User: The target is subunit alpha of the snaclec CHH-B, from the rattlesnake Crotalus horridus: DLECPSGWSSYDRYCYKPFKQEMTWADAERFCSEQAKGRHLLSVETALEASFVDNVLYANKEYLTRYIWIGLRVQNKGQPCSSIYSENLVDPFDCFMVSRDTRLREWFKVDCEQQHSFICKFTRPRR

The starting binder is a nanobody: QVQLVESGGGSAQPGGSLRLSCAVSGSIFRIFEMGWFRQAPGKQRELVARIYSADGSTNYADSVKGRFTISRDNGWNTVYLQSNSLKPEDSAVYYCNVLLLGIPGIIAEYYWGQGTQVTVSS

Modelled complex:
């Protein structure tokens, strides 16, 4: 496996880098993906990964906004037959953020147009 | 994989009470929202109450404020609706609704229960 680039933290097969720039969710995701193939906003897929990410957030608390974006969105799965149920269920808030202060225990669904700092993540390529 | 099982429905007299429960099970990583909707014959499904896991805040339809209380267990495995001071217009099928992220998953999705009938005599 290749090493993570300079300035990126390593955990398991992943590389992570926080960015203090405040962006909308879509712009942050675009920023990550434009860095190189396979880079995206942080996804947290296991409890062990959540613990690692909590450490990254804590270590960077002086540089990040209070809330940071994560690469999770709602995909609406309302009743099969009706946009009425989709409209009645889904508020306009589809994007998720976490507070640096809650150790990844609380994830907030918010307006995707808010601007927050973020973490980019990618999987290291095999040799 | 994810199952929602409602219980506690039934018949009540006006002014009576019922406690609805919805047990959530399966391969779940995180629950974000739990709530109750209801649908009377010939009417659109409407929000009754919702509780948010991030901060525990709640939202109620105006027609049930002060009479109904949404709550959950500490583990977020079960959501409840304590329905007091029932009226005939509360008669409907009540549906549990949960926004959650499954295992494995990177997309949060809404899930619905099968519904439980509440009937308040007129």
């Amino acid at each position: 496996d290749l090493e993570c680039p300079s300035g990126w933290s390593s955990y398991d097969r992943y590389c992570y880098k926080p960015f203090k720039q405040e962006m909308t969710w879509a712009d942050a995701e675009r920023f990550c993906s434009e860095q190189a193939k396979g880079r995206h906003l942080l996804s947290v897929e296991t409890a062990l990964e959540a613990s690692f990410v909590d450490n990254v957030l804590y270590a960077n608390k002086e540089y990040l906004t209070r809330y940071i974006w994560i690469g999770l969105r709602v995909q609406n799965k309302g009743q099969p037959c009706s946009s009425i149920y989709s409209e009645n269920l889904v508020d306009p808030f589809d994007c998720f953020m976490v507070s640096r202060d809650t150790r990844l225990r609380e994830w907030f669904k918010v307006d995707c147009e808010q601007q927050h700092s973020f973490i980019c993540k990618f999987t290291r390529p095999r040799r | 994989q994810v199952q929602l099982v409602e219980s506690g429905g039934g018949s009540a007299q006006p002014g009576g009470s019922l406690r609805l429960s919805c047990a959530v099970s399966g391969s779940i990583f995180r629950i974000f929202e739990m709530g109750w909707f209801r649908q009377a014959p010939g009417k659109q499904r409407e929000l009754v109450a919702r509780i948010y896991s991030a901060d525990g805040s709640t939202n109620y339809a105006d027609s049930v404020k002060g009479r109904f209380t949404i709550s959950r267990d500490n583990g977020w495995n079960t959501v409840y609706l304590q329905s007091n001071s029932l009226k005939p217009e509360d008669s409907a099928v009540y549906y549990c609704n949960v926004l959650l992220l499954g295992i494995p998953g990177i997309i949060a999705e809404y899930y619905w229960g099968q519904g439980t009938q509440v009937t308040v005599s007129s």

How does it sit on the target?

Reply: The poses and binding outcomes here are all predicted, not measured. Residues are numbered sequentially along each chain, not by an antibody scheme.

In the binder's CDR1, Phe29, Arg30 and Phe32 gather around target Trp107, with Phe32 also reaching target Leu72 and Phe96. Binder Glu33 forms a salt bridge with target Lys109 but lies near the like-charged target Asp91. CDR3 runs along the target from Leu72 to Gln75, while CDR2 and the framework meet target Asn88, Leu89 and Phe108.

User: What does Phe29Leu in the binder do to affinity for the target?

Reply: It is predicted to reduce it sharply. Phe29 lies against target Val44, Glu45, Thr46 and Trp107, whereas the leucine design has no reliable pose. Leucine is also hydrophobic, so the ring's size or flat shape may be what counts.

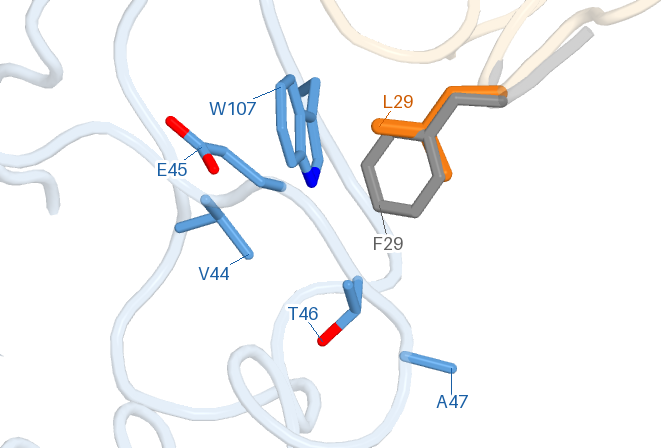
Phe29Leu beside target Val44, Glu45, Thr46 and Trp107, with the old side chain gray, the new one orange and target residues blue. The close-ups each come from a single predicted structure, whose polar contacts are dashed; a bond that most other predictions lack is treated as absent in the text.

User: Would Phe29Ser strengthen how the binder grips the target?

Reply: No, the predicted grip is much weaker, and the binder cannot be placed with confidence. Small, polar serine probably leaves bare the surface that the ring covers.

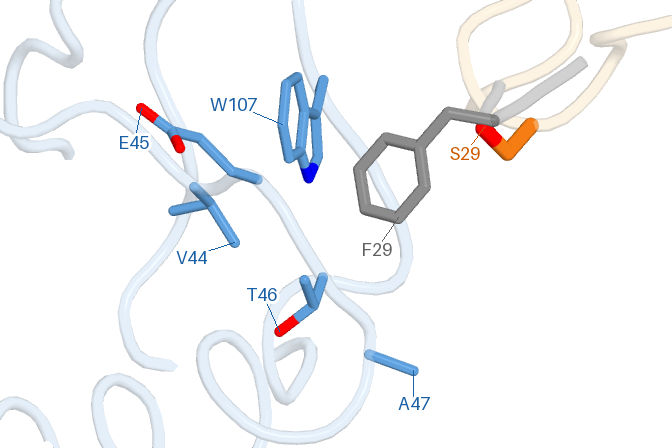
Phe29Ser laid onto the parent's pose, near target Val44, Glu45, Thr46 and Trp107.

User: Is the Arg30His variant predicted to be the better binder?

Reply: No, it is predicted to be far worse. Arg30 rests on target Trp107 and hydrogen-bonds to the backbone of target Leu104 and Arg105. Histidine gives no dependable pose, perhaps because it is too short to do both jobs.

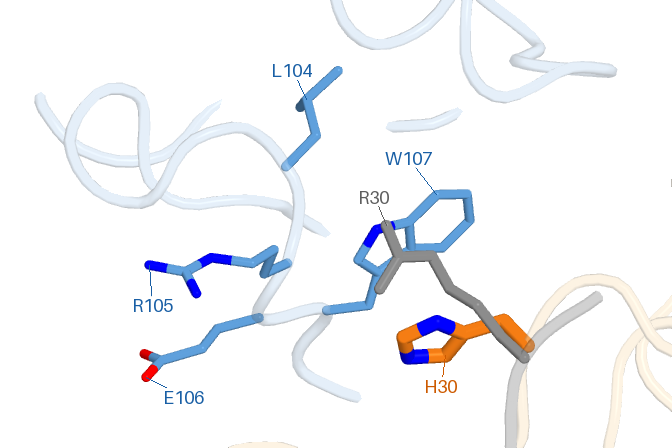
Arg30His near target Leu104, Arg105 and Trp107.

User: How does Phe29Ile affect affinity?

Reply: It lowers the predicted affinity, though less severely than leucine or serine. The pose is again uncertain. Branched isoleucine seems a poor substitute for a flat ring against target Val44 to Thr46 and Trp107.

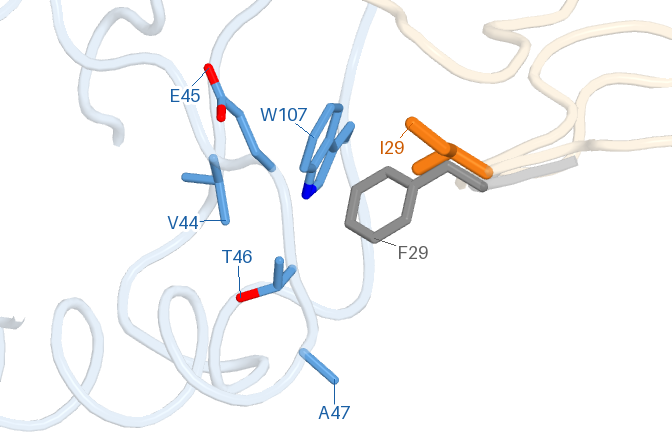
Phe29Ile beside target Val44, Glu45, Thr46 and Trp107.

User: Would Ala108Val, in CDR3, tighten the grip?

Reply: No, it is expected to loosen it greatly. Binder Ala108 makes backbone-to-backbone hydrogen bonds with target Arg73 and Gln75, and touches target Val74 and Phe96. No convincing pose emerges with valine, whose bulk may be hard to fit where the chains run so close.

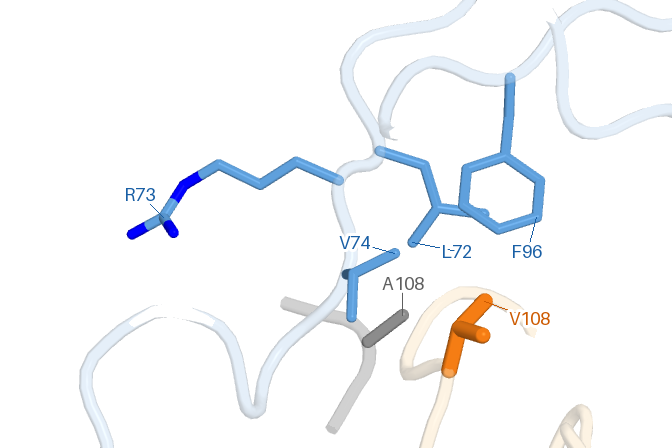
Ala108Val among target Leu72, Arg73, Val74 and Phe96.

User: Is Ala108Gly predicted to bind better?

Reply: No, far worse, and without a trustworthy pose. Glycine removes the methyl group facing target Val74 and Phe96, and its flexibility may unsettle the backbone pairing. Together with valine, it suggests a narrow size preference.

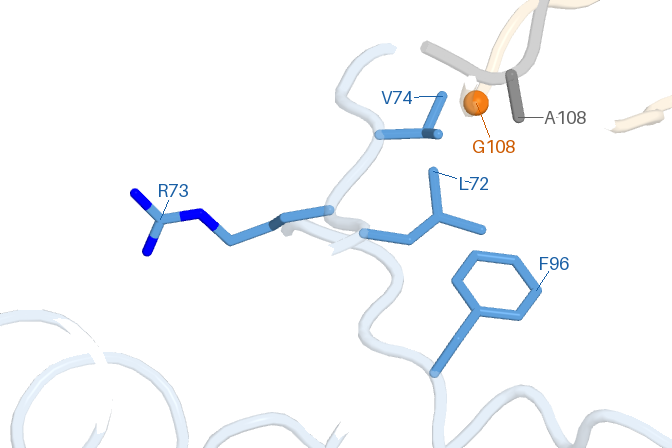
Ala108Gly among target Leu72, Arg73, Val74 and Phe96.

User: What does Leu99Arg do to affinity?

Reply: The predicted affinity falls steeply. Binder Leu99 nestles against target Val74 and Lys109, while the arginine design finds no clear placement. Putting a positive charge beside a hydrophobic residue and a lysine is a plausible cause.

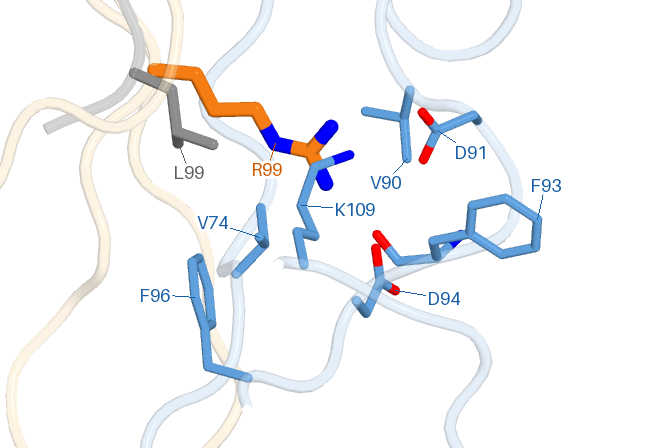
Leu99Arg laid onto the parent's pose, near target Val74, Asp91, Phe96 and Lys109.

User: Would Ile106Arg strengthen the grip?

Reply: Yes, it strengthens predicted binding. Binder Ile106 only grazes target Gly71 and Leu72. Arginine hydrogen-bonds to target His40 and lies against both it and target Ser43, so a long polar side chain appears to reach surface that isoleucine leaves unused. This design becomes the parent sequence.

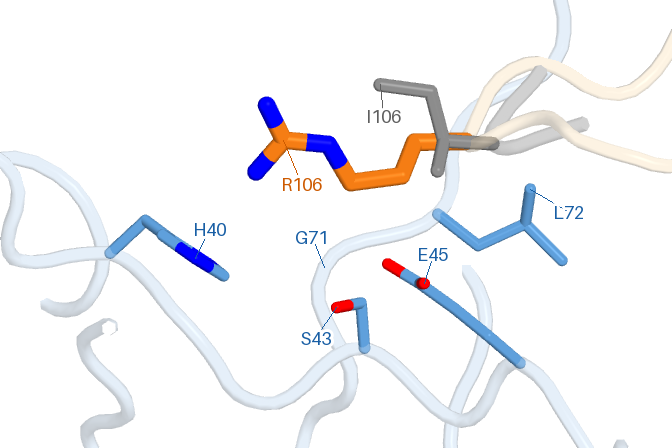
Ile106Arg near target His40, Ser43, Gly71 and Leu72.

User: Is Met34Ala, added to that, predicted to be the better binder?

Reply: No, it is predicted to be much worse, although neither residue at binder position 34 has a steady target contact. Binder Phe29 loses target Val44, Glu45 and Thr46, even as binder Leu101 gains target Phe96 and binder Arg106 pairs its backbone with target Arg73. Position 34 usually points into a nanobody's core, so shrinking it may undermine CDR1.

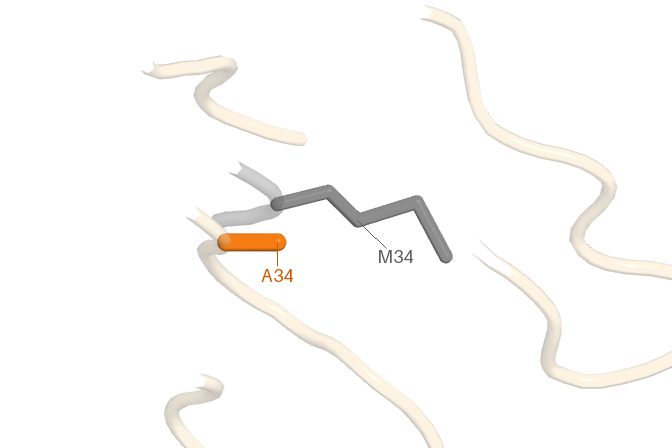
Met34Ala in the binder, with no target residue close enough to be drawn.

User: What happens to affinity with Ala108Pro?

Reply: It is predicted to drop heavily, and the pose becomes unreliable. In the parent, Ala108 touches target Leu72, Val74 and Phe96 and pairs with the backbone of target Arg73 and Gln75. Proline has no amide hydrogen to donate and restricts the chain, which likely disrupts that pairing.

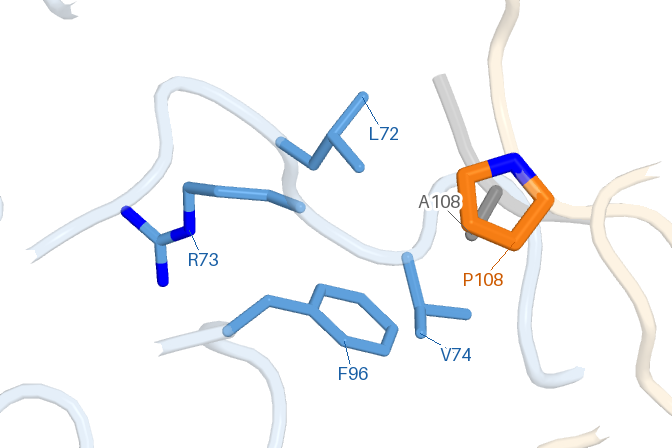
Ala108Pro among target Leu72, Arg73, Val74 and Phe96.

User: Would Ile107Tyr give a firmer grip?

Reply: Yes, the modelled grip is firmer. Both side chains lie on target Gln75, and tyrosine's polar-tipped ring may suit that amide better. The contacts do not really explain the gain, however: binder Phe29 loses target Val44, binder Arg106 loses target Ser43, and binder Ala108 loses target Leu72. The parent sequence now carries Ile106Arg/Ile107Tyr.

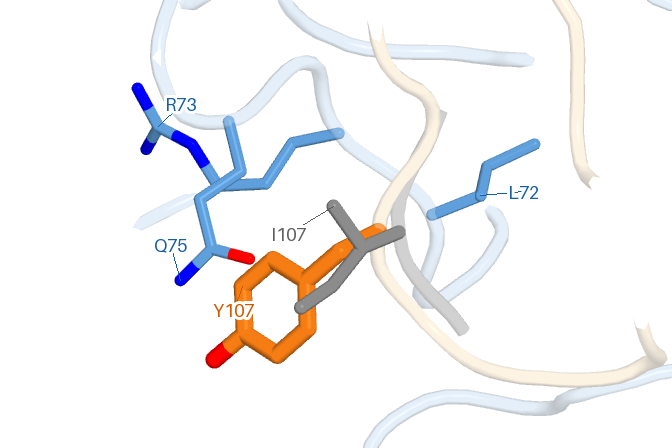
Ile107Tyr near target Leu72, Arg73 and Gln75.

User: On this parent, is Ala108Val predicted to bind better?

Reply: No, it is again predicted to be far worse, though this time there is a pose to read. Valine keeps the backbone bonds to target Arg73 and Gln75 and the contact with target Phe96. It also touches target Leu72, which binder Phe32 loses. The extra bulk may gain its contact at a neighbour's expense.

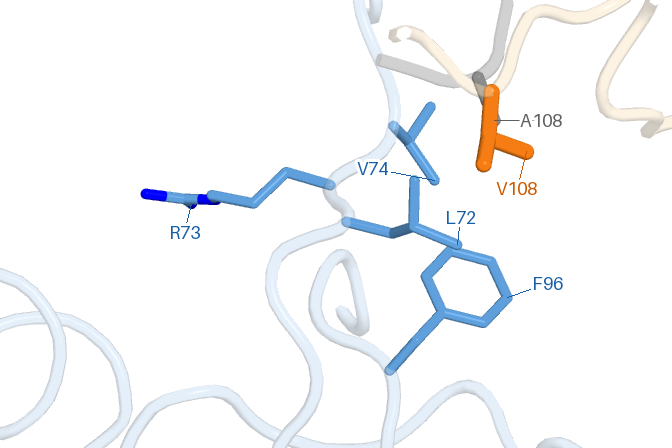
Ala108Val in the Tyr107 parent, among target Leu72, Arg73, Val74 and Phe96.

User: What does Arg106Lys do to affinity?

Reply: It leaves the predicted affinity about the same. In this parent, binder Arg106 holds a backbone bond to target Arg73 but no steady contact with target His40. Lysine just brushes target Gly71 and Leu72, and binder Phe29 regains target Val44. Length or positive charge may therefore matter more than any particular hydrogen bond. The parent sequence keeps arginine.

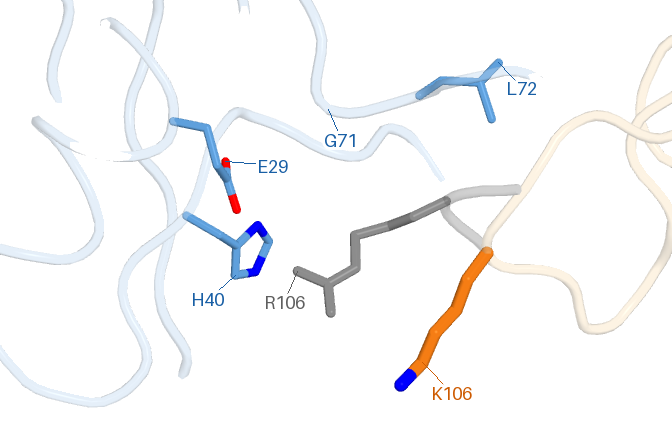
Arg106Lys near target Glu29, His40, Gly71 and Leu72.

User: Would Arg30Val strengthen the binder's hold?

Reply: No, the predicted hold is much weaker. Valine still touches target Trp107 but loses arginine's hydrogen bond to the backbone of target Arg105. Binder Arg106 picks up target His40 and binder Tyr110 hydrogen-bonds to target Lys109, without making up the loss. As with histidine, the likely shortfall is arginine's long reach as a hydrogen-bond donor.

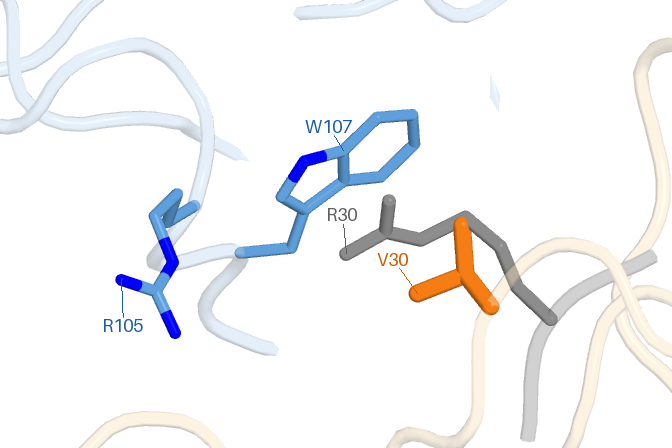
Arg30Val beside target Arg105 and Trp107.

User: Is Arg50Val, in CDR2, predicted to be the better binder?

Reply: No, it is predicted to be far worse. In the parent, Arg50 forms a salt bridge with target Asp91, while valine makes no lasting contact and the binder shifts. Binder Tyr107 leaves target Gln75, and binder Ala108 loses its backbone bond to target Arg73 while gaining target Leu72. Even with binder Glu33 no longer close to target Asp91, the design suffers, suggesting that the salt bridge steadies the whole pose.

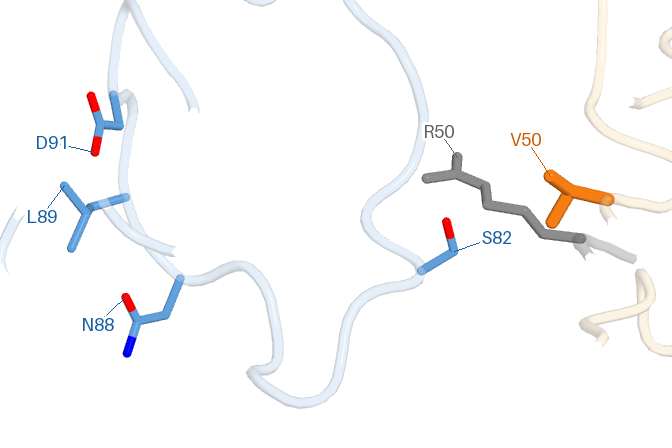
Arg50Val near target Asn88, Leu89 and Asp91.

User: How does Phe32Val change affinity?

Reply: It cuts the computed affinity sharply. Binder Phe32 spans target Leu72, Phe96 and Trp107, but valine reaches only Phe96. New contacts elsewhere do not compensate: binder Ala54 with target Glu106, binder Leu101 with target Trp107, and binder Tyr110 with target Lys109. This hydrophobic patch seems to need a broad side chain.

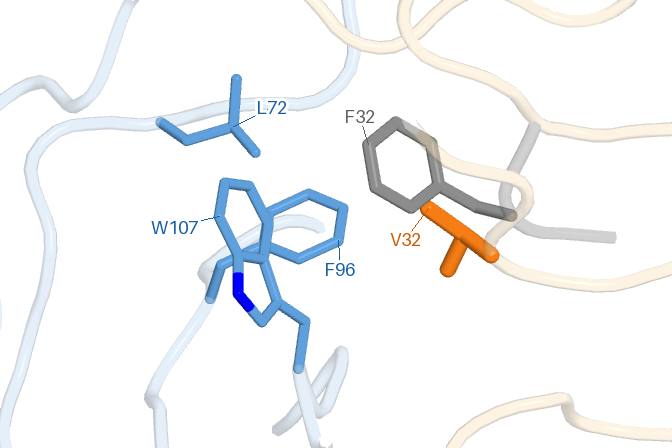
Phe32Val against target Leu72, Phe96 and Trp107.

User: Would Phe29Arg strengthen the grip?

Reply: No, it is predicted to weaken it greatly. Binder Phe29 rests on target Glu45 in this parent, so a salt bridge is conceivable, yet arginine yields no credible pose. Every replacement tried here lacks the aromatic ring, which may help shape CDR1 as well as touch the target.

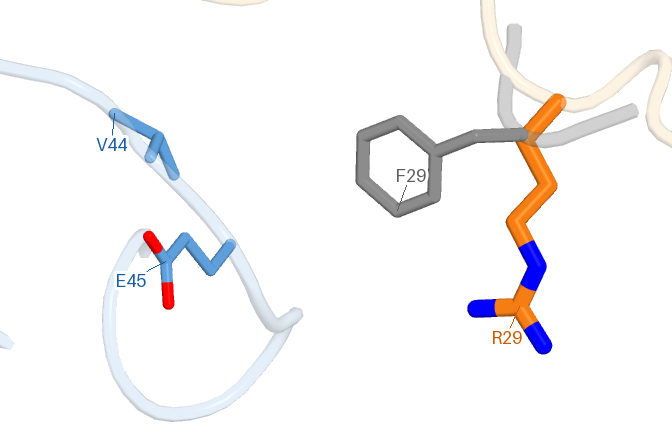
Phe29Arg laid onto the parent's pose, near target Val44 and Glu45.

User: Which design comes out best, and what does this target want from a binder?

Reply: The best is Ile106Arg/Ile107Tyr, predicted to bind far better than the start, with moderate confidence in its interface.

Its sequence is: QVQLVESGGGSAQPGGSLRLSCAVSGSIFRIFEMGWFRQAPGKQRELVARIYSADGSTNYADSVKGRFTISRDNGWNTVYLQSNSLKPEDSAVYYCNVLLLGIPGRYAEYYWGQGTQVTVSS

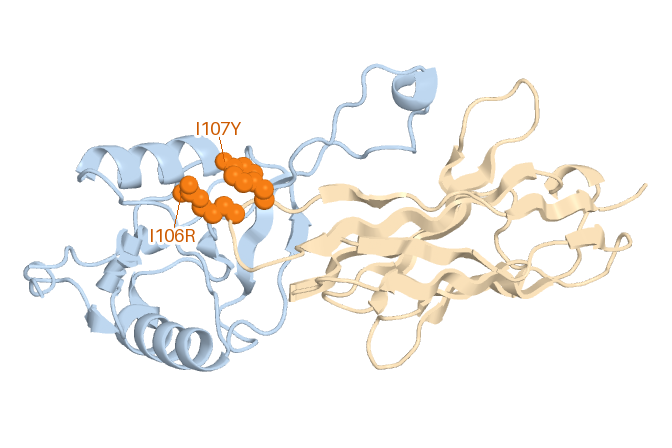
The whole final complex, with the target pale blue, the binder pale orange and the Ile106Arg/Ile107Tyr side chains as orange spheres.

The predictions favor phenylalanine at binder position 32 to cover target Leu72, Phe96 and Trp107, and at binder position 29 beside target Glu45. They favor arginine at binder position 30 to reach the backbone of target Arg105, and at binder position 50 to pair with target Asp91.

In CDR3, they favor hydrophobic Leu99 against target Val74 and Lys109, and small Ala108 where the backbone pairs with target Arg73 and Gln75. The predicted gains lie just next to that pairing: a long, positive side chain at binder position 106, and tyrosine at binder position 107 over target Gln75.

They argue against removing the binder's rings at 29 and 32, shortening its arginines at 30 and 50, putting a positive charge at 99, or using glycine, valine or proline at 108. They also favor keeping binder Met34, which seems to support the interface without touching the target.